Tuning a nanobody against a Cupriavidus DUF2795 protein

The target is a DUF2795 domain-containing protein from Cupriavidus, and the sequence may be just one domain of it. The binder is a nanobody with three binding loops, CDR1 to CDR3.

Target sequence: MTTRTKQDHGTRSQAGEQGGKSGGGEDTGMPNPIELQRALKGVDYPASRDQLLDKAREAGADASITEALEGIPDREYEDPAQVSEAVAHKR

Starting nanobody: QVQLQESGGGLVQAGGSLRLSCAASGRTSGIYVMGWFRQAPGKEREFVAAILTKSGNTNYADSVKGRFTISRDNAKNTVYLQMNSLKPEDTAVYYCAALQGGTGSDSDIYWGQGTQVTVSS

Co-folded model of the target and the binder:
């Protein structure tokens, strides 16, 4: 069960070196990060994914924002920057 | 407290190009997003582009994809917007924005004073 198709170990923080997918996970389709944080205004950090989703839905966030939040790892987030980076890493 | 200073606006013919700059100064530690919005006469301020300072991931409004490119120089705390193939509907005041936050705290958004871009037909 050998896979050697991934030849790219880019350590650049963006540019197609997203975990799990070669070249595809860093697309420009991520939600507007400023609108994301506007929807999360008032979140008490640290916060879980479910708490972030609850806040975004309470704020009436656009579907693109709630869909992005549904896709981030189910873990505790320490600050808004971690959330924005997780959303950017995920499609 | 963060101060944002835009530059590079002006008058340009349709099809032309402009490059906007926005320099952040003051307490810039913790800025994790920088970006651009614009407001045309009689319209609400709309998102144009943003870049995440750690990953470099970018996001663009559909109306500017393929024509505008956001980039950042971390050494200078400066973000740029390269605007190509400009159209009259790109005419607006362009505002720089930054998000700053820290561990356990909410984010704050900071705005520049705006720079006028006018695209004549």
């Amino acid at each position: 069960m050998t896979t050697r198709t991934k030849q790219d170990h880019g350590t650049r923080s963006q540019a197609g070196e997203q975990g799990g997918k070669s070249g595809g996970g860093e697309d420009t389709g991520m939600p507007n990060p400023i609108e994301l944080q506007r929807a999360l205004k008032g979140v008490d950090y640290p916060a879980s994914r479910d708490q972030l989703l609850d806040k975004a839905r309470e704020a009436g966030a656009d579907a693109s924002i709630t869909e992005a939040l549904e896709g981030i790892p189910d873990r505790e987030y320490e600050d808004p920057a971690q959330v924005s980076e997780a959303v950017a890493h995920k499609r | 407290q963060v101060q944002l200073q835009e530059s590079g606006g002006g008058l340009v013919q349709a099809g032309g190009s402009l490059r906007l700059s926005c320099a952040a100064s003051g307490r810039t530690s913790g800025i994790y997003v920088m970006g651009w919005f614009r407001q045309a006469p009689g319209k609400e301020r709309e998102f144009v582009a943003a870049i995440l300072t750690k990953s470099g991931n970018t996001n663009y409004a559909d109306s500017v994809k393929g024509r505008f490119t956001i980039s950042r120089d971390n050494a200078k705390n400066t973000v740029y917007l390269q605007m190509n193939s400009l159209k009259p509907e790109d005419t607006a005041v362009y505002y720089c924005a930054a998000l700053q936050g820290g561990t356990g705290s909410d984010s704050d958004i900071y705005w520049g004073q705006g720079t006028q871009v006018t695209v004549s037909s």

The target's site includes two helical stretches, Pro33 to Arg38 and Pro80 to Ala88, with loop residues such as Met30, Tyr45, Glu78 and Asp79 around them. Numbering runs sequentially along each chain, not by an antibody scheme.

All structures and changes in binding here are computed, and none is measured. Each variant is built on and compared with the parent, the best design so far. Swaps always refer to the binder.

1. Q: What does Asn57Tyr + Thr103Pro do? A: The pair is predicted to be harmless, but no better, so the parent stays. In CDR2, Asn57 lies against the target's Met30 and Ala88, whereas tyrosine trades Met30 for His89. Binder position 103, in CDR3, only grazes the target either way, which may explain its tolerance.

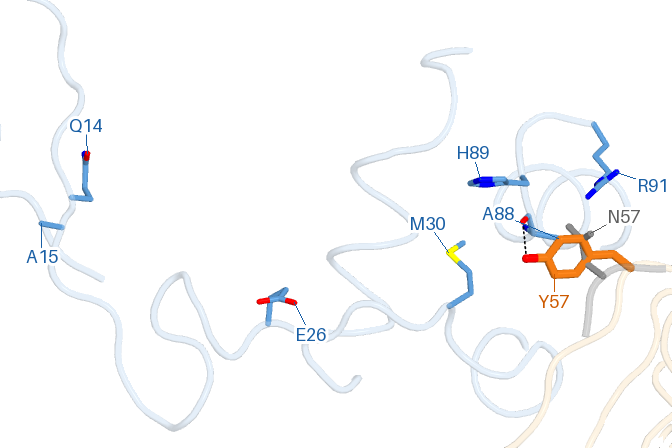
Asn57Tyr near the target's Met30, Ala88 and His89, with the old side chain gray, the new one orange and target residues blue. Here and below, any dashes link polar atoms that lie close in one sampled model; the text goes by what most predictions agree on, which may be fewer bonds.

2. Q: How does Tyr32Met, in CDR1, fare? A: Computed binding drops sharply. The parent's tyrosine hydrogen-bonds to the target's Gln37 and rests against Gln37, Pro80, Ala81 and Ser84, bridging both helical stretches. With methionine, no reliable binding pose emerges. A flexible chain probably cannot replace the broad, rigid ring.

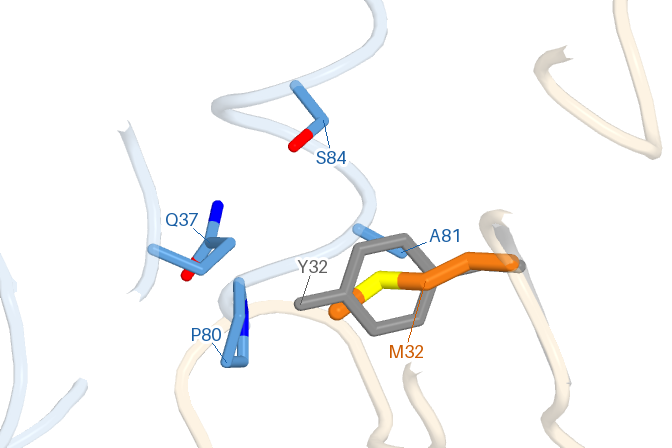
Tyr32Met overlaid on the parent's pose, with the target's Gln37, Pro80, Ala81 and Ser84.

3. Q: What comes of Lys54Arg + Thr58Val in CDR2? A: The variant ranks level with the parent and is not kept. Lys54 leans on the target's Glu85, which arginine only brushes, and valine loses the faint contacts of Thr58. As the binder shifts, its Ile109 replaces its Val33 against the target's Ile34, so gains and losses may cancel.

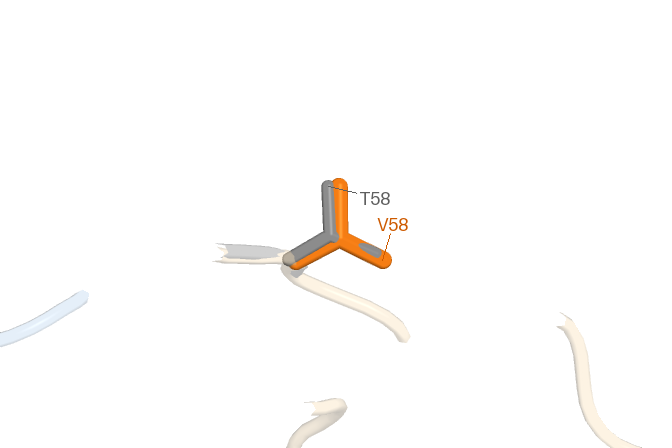
Thr58Val with the parent overlaid on the new pose, and no target residue close enough to draw.

4. Q: And Lys54Arg alone? A: Predicted binding is essentially unchanged, and the parent remains. Arginine keeps the positive charge but again hardly reaches the target's Glu85. Opposite charges near each other do not guarantee a salt bridge.

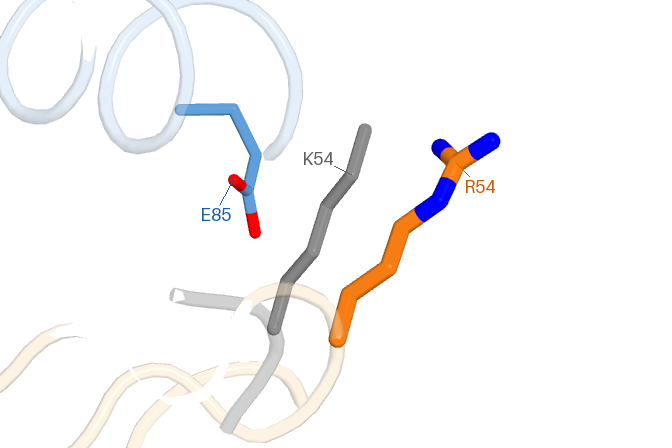
Lys54Arg beside the target's Glu85.

5. Q: What happens with Tyr32Val + Val33Arg in CDR1? A: This is expected to reduce affinity greatly, and the model cannot place the binder with confidence. Valine is much smaller than the ring it replaces, while arginine brings charge to where Val33 meets the target's nonpolar Pro33 and Ile34. Either could be responsible.

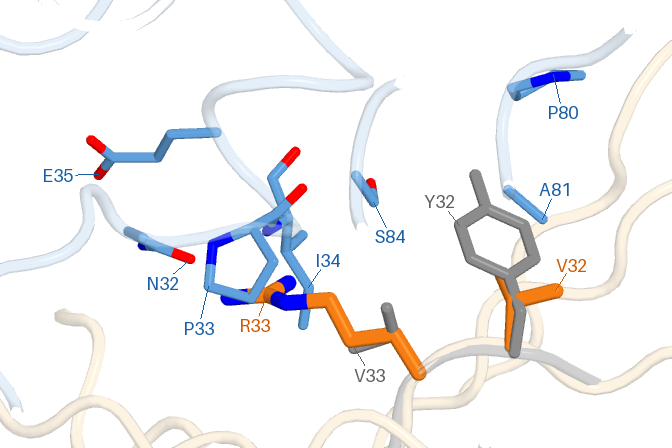
Tyr32Val + Val33Arg overlaid on the parent's pose, with the target's Pro33, Ile34, Pro80 and Ser84.

6. Q: How does Leu99Tyr, in CDR3, compare? A: It ranks lower. Leucine sits against the target's Ile34 and Gln37. Tyrosine keeps both, adds Arg38 and hydrogen-bonds to the backbone of Ile34 and Arg38. However, the binder moves, and CDR3 loses a salt bridge and hydrogen bonds to the target's Lys41 and Glu78. The local gain seems to cost more elsewhere.

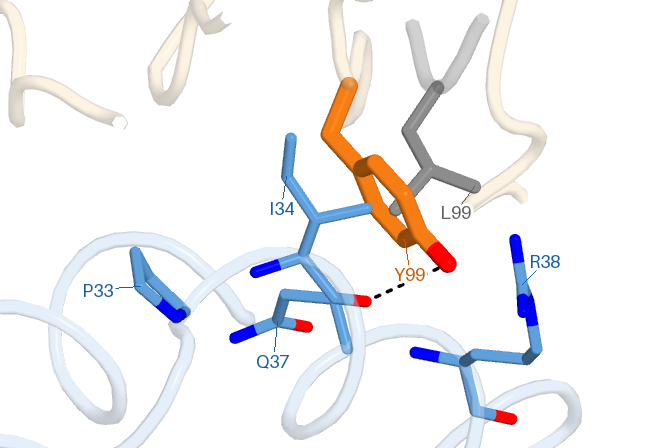
Leu99Tyr with the target's Pro33, Ile34, Gln37 and Arg38.

7. Q: What about Asn57Asp + Leu99Pro? A: Together they are predicted to impair binding. Asp57 hydrogen-bonds to the target's His89 but leaves Met30 and puts a negative charge near Glu85. Pro99 keeps leucine's partners, yet CDR3 loses hydrogen bonds as the pose changes. Charge repulsion and a constrained backbone are both plausible causes.

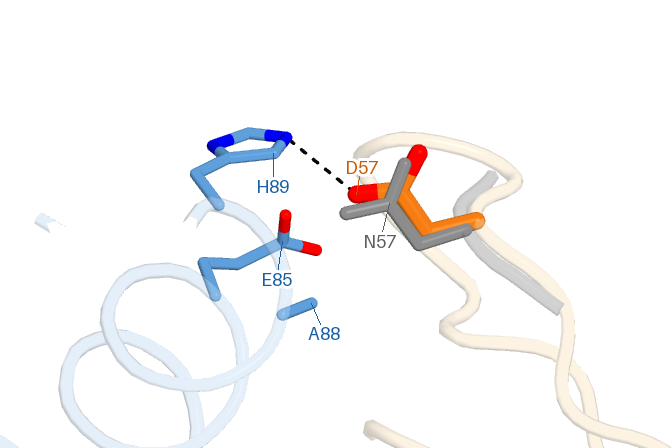
Asn57Asp near the target's Glu85, Ala88 and His89, with the parent overlaid on the new pose.

8. Q: What is the effect of Ser55Asp in CDR2? A: Computed binding goes down. Serine hydrogen-bonds to the target's Glu85 through both its backbone and its side chain. Aspartate loses both bonds and merely skims His89, while neighboring binder residues let go of the target's Met30. Glu85 apparently favors a hydrogen-bond donor over another acid.

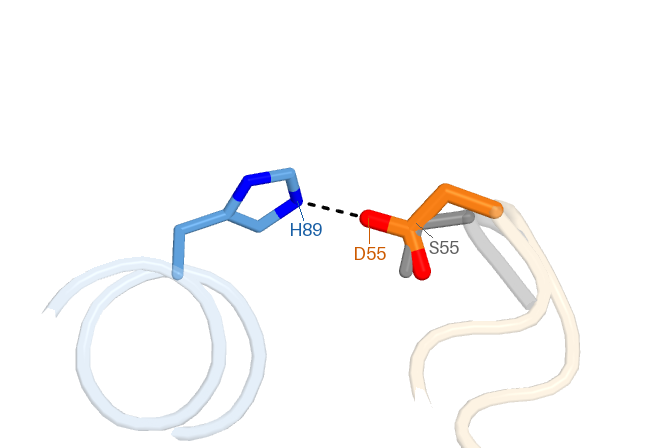
Ser55Asp near the target's His89, with the parent overlaid on the new pose.

9. Q: What does Ser55Asp + Gly104Ala give? A: This variant also ranks lower. Asp55 now hydrogen-bonds to the target's His89, and the binder's Lys54 forms a salt bridge with Glu85, but serine's two bonds are still missing. Ala104 lacks glycine's backbone bond to the target's Glu78. Since Ser55Asp alone loses that bond too, alanine need not be to blame.

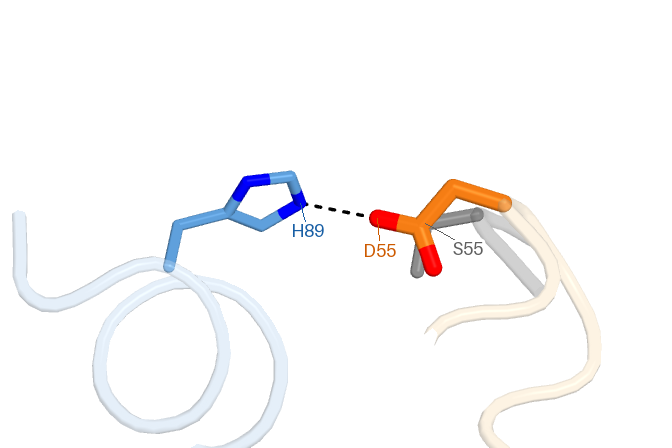
Ser55Asp and the target's His89, with the parent overlaid on the new pose.

10. Q: Where does Tyr32Arg + Asn57Asp land? A: It ranks far below the parent, with no dependable pose. Arginine replaces the ring against the target's Pro80 and Ala81 with a charged chain, and Asp57 may again repel the target's Glu85. The result resembles the earlier losses of the ring, though neither swap is isolated.

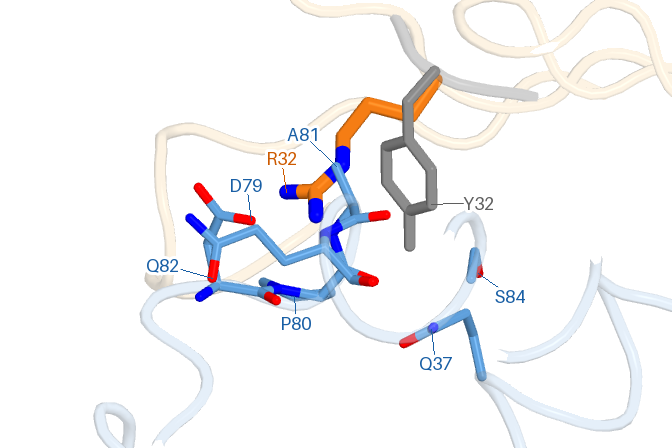
Tyr32Arg overlaid on the parent's pose, with the target's Gln37, Pro80, Ala81 and Ser84.

11. Q: What follows from Gly101Val + Ser105Lys in CDR3? A: The pair is expected to enhance affinity and becomes the parent. Gly101 has no lasting contact, whereas valine settles against the target's Asp79 and Pro80. Lysine lies against the target's Tyr45, which serine only grazes. The added packing seems to outweigh losses in the shifted pose, including the backbone bond to the target's Glu78.

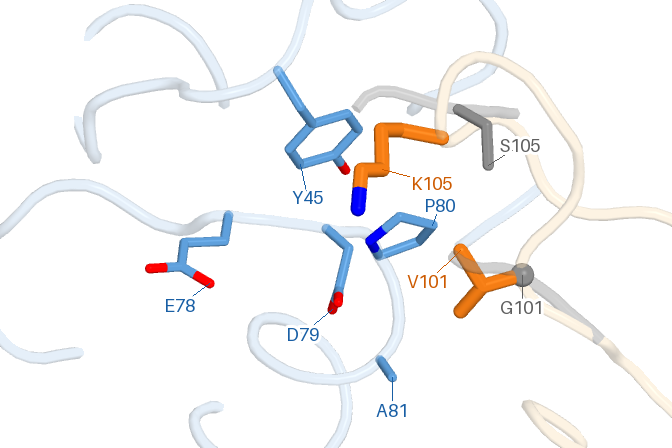
Gly101Val + Ser105Lys near the target's Tyr45, Asp79 and Pro80, with the previous design overlaid on the new pose.

12. Q: How does Tyr32Gln + Lys105Arg + Asp106Thr do? A: It is predicted to be very harmful, and no convincing complex forms. The swaps alter the binder residues that meet the target's Tyr45 and the backbone of Gly42, and remove the CDR1 ring. Given the earlier variants, the missing ring is the likeliest cause.

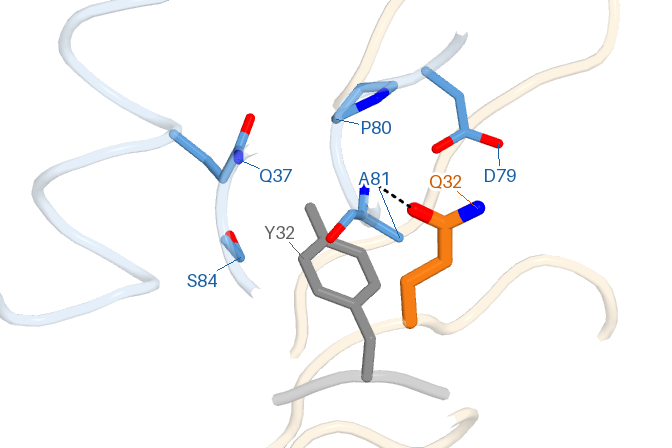
Tyr32Gln with the target's Gln37, Pro80, Ala81 and Ser84.

13. Q: What does Tyr32Phe + Lys54Tyr + Lys105Ser change? A: Computed binding holds about steady, so the parent is retained. Phenylalanine keeps all of tyrosine's packing partners. Tyr54 touches the target's Ala81 as well as Glu85, and Ser105 still meets Tyr45. Two positive charges are removed, however, near a surface with several acidic residues.

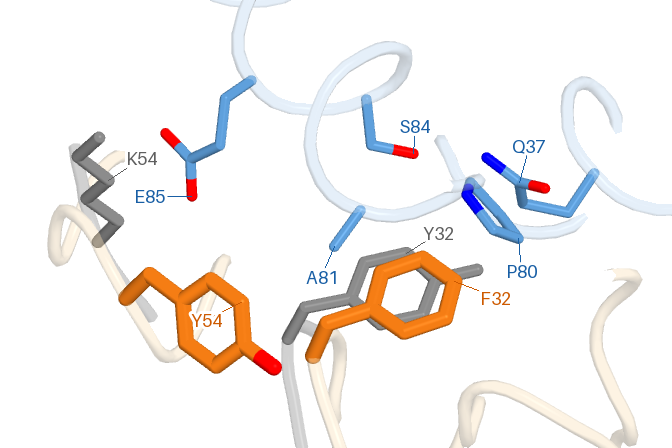
Tyr32Phe + Lys54Tyr with the target's Gln37, Pro80, Ala81, Ser84 and Glu85.

14. Q: And Tyr32Phe by itself? A: It is predicted to improve binding and is carried forward. In the parent, tyrosine no longer hydrogen-bonds to the target's Gln37, so its hydroxyl is probably dispensable. Phenylalanine keeps the same packing, and the adjusted pose adds contacts with the target's Thr28, Pro33 and Pro80. The other two swaps in variant 13 apparently offset this benefit.

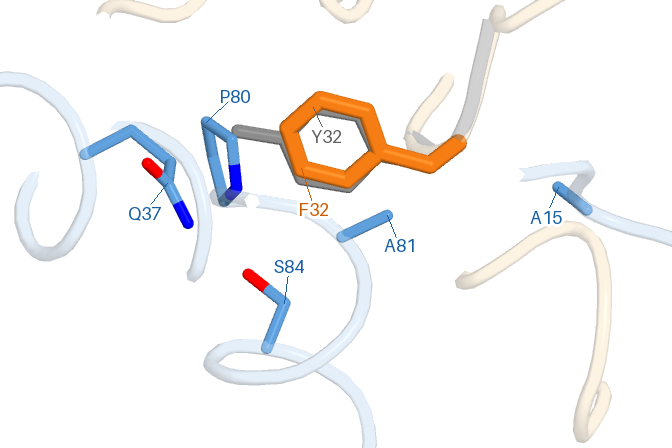
Tyr32Phe among the target's Gln37, Pro80, Ala81 and Ser84, with the previous design overlaid on the new pose.

15. Q: What results from Val33Tyr + Leu52Met + Gly102Phe, one swap in each loop? A: The variant ranks much lower. Tyr33 still meets the target's Pro33, but Met52 loses leucine's contacts with Met30 and Pro33, keeping only Ser84 and Glu85. The binder's Ala50 and Asn59 also leave Pro33, and position 102 makes no stable contact before or after. Crowding by tyrosine is one possible explanation.

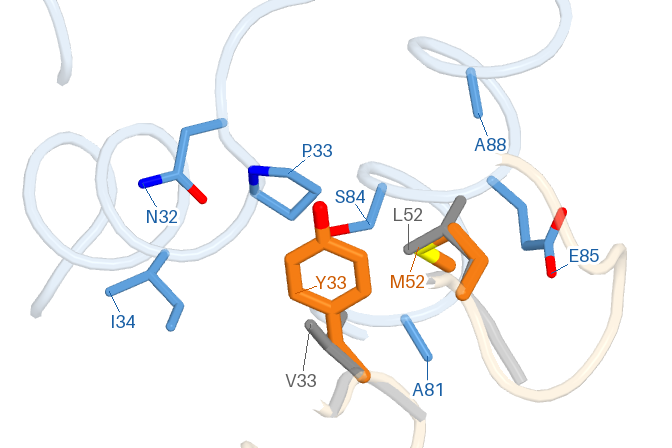
Val33Tyr + Leu52Met near the target's Pro33, Ser84 and Glu85, with the parent overlaid on the new pose.

16. Q: How about Gly30Glu + Thr53Tyr, in CDR1 and CDR2? A: Computed binding falls. Neither original residue holds the target, and of the replacements only Tyr53 brushes Glu85. The binder shifts, gaining some contacts while its Leu52 leaves the target's Met30 and Pro33. The contacts do not clearly explain the decline.

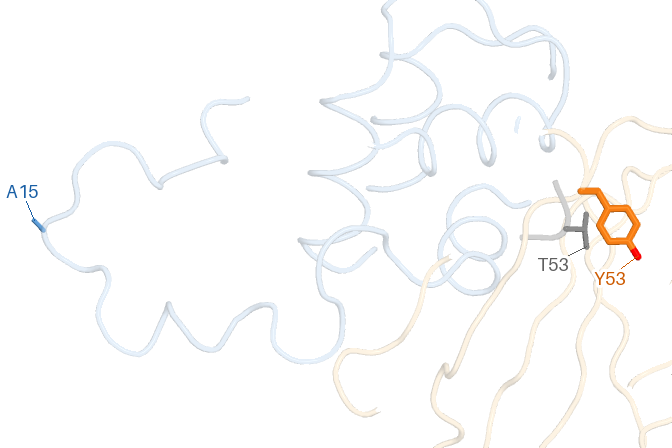
Thr53Tyr with the target's Ala15.

17. Q: What does Lys54Arg + Thr103Pro + Ser107Val bring? A: The trio is predicted to be helpful and becomes the parent. In a shifted pose, Arg54 forms a salt bridge with the target's Asp79, touches Ala81 and Glu85, and bonds to Glu85 through its backbone. Val107 gives up serine's backbone bond to the target's Lys41 but rests on Gln37 as well as Pro80. Position 103 still has no steady partner. Lys54Arg alone was neutral earlier, so any benefit from it probably depends on its surroundings.

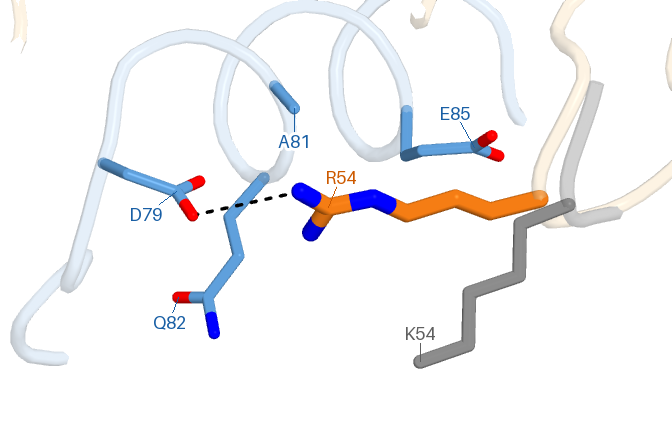
Lys54Arg near the target's Asp79, Ala81 and Glu85, with the previous design overlaid on the new pose.

18. Q: What is the outcome of Leu52Arg + Asn59Asp in CDR2? A: Affinity is expected to decrease. Arg52 turns leucine's packing on the target's Ser84 into a hydrogen bond, and Asp59 trades Ala88 for a salt bridge with Lys90. But the binder moves, its Leu99 leaves the target's Ile34 and Gln37, and its Arg54 loses the backbone bond to Glu85. The new polar links seem not to repay those losses.

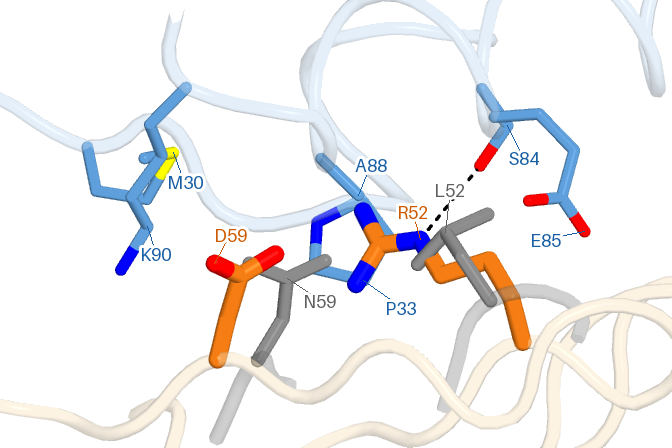
Leu52Arg + Asn59Asp with the target's Met30, Ser84, Glu85, Ala88 and Lys90.

19. Q: How does Phe32Arg + Ser55Tyr + Asn57Tyr compare? A: It is predicted to impair binding severely, leaving no trustworthy pose. The CDR1 ring is gone, and bulky tyrosine replaces the serine bonded to the target's Glu85. Asn57Tyr was tolerated in variant 1, so the other two swaps are the stronger suspects.

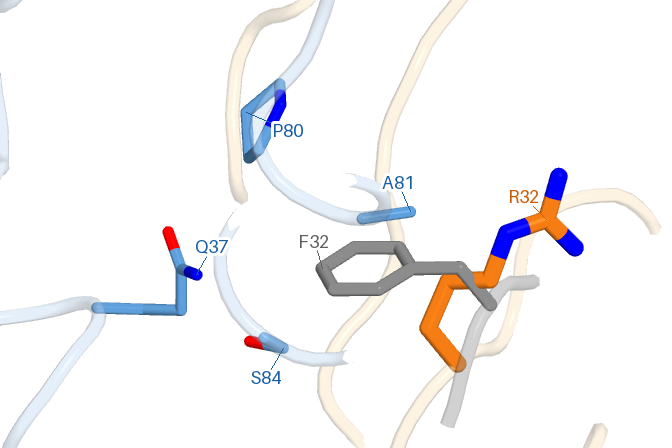
Phe32Arg with the target's Gln37, Pro80, Ala81 and Ser84.

The best design is variant 17, which carries Tyr32Phe + Lys54Arg + Gly101Val + Thr103Pro + Ser105Lys + Ser107Val. It ranks far above the start, and its interface is predicted with confidence.

Final nanobody: QVQLQESGGGLVQAGGSLRLSCAASGRTSGIFVMGWFRQAPGKEREFVAAILTRSGNTNYADSVKGRFTISRDNAKNTVYLQMNSLKPEDTAVYYCAALQVGPGKDVDIYWGQGTQVTVSS

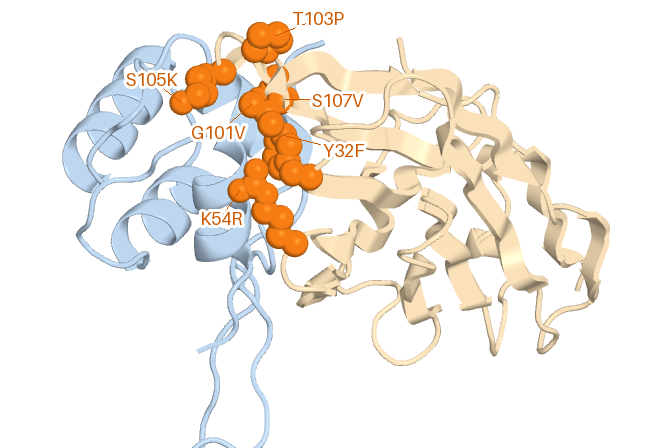
The whole final complex, with the target pale blue, the binder pale orange and side chains that differ from the start as orange spheres.

What does this target want? The predictions favor, above all, an aromatic ring at binder position 32, preferably phenylalanine, against the target's Gln37, Pro80, Ala81 and Ser84. Every variant without that ring loses a reliable pose. They also favor nonpolar cover for the target's Pro33 and Ile34, supplied by Val33, Leu99 and Ile109 with the framework's Phe37, Phe47 and Trp111. The binder's Leu52 lies along the other helical stretch, and valines at 101 and 107 meet the target's Pro80.

Around the target's acidic Glu78, Asp79 and Glu85, the predictions favor hydrogen-bond donors and positive charge: the binder's Ser55, Arg54 and Lys105, the last also lying against the target's Tyr45. Arg54, Lys105 and both new valines arrive in combinations, so their individual worth is uncertain.

The predictions argue against aspartate at binder position 55 and tyrosine at 99. Less firmly, they discourage aspartate at 57, bulk at 33, replacing Leu52, and new polar contacts that come at the expense of established ones.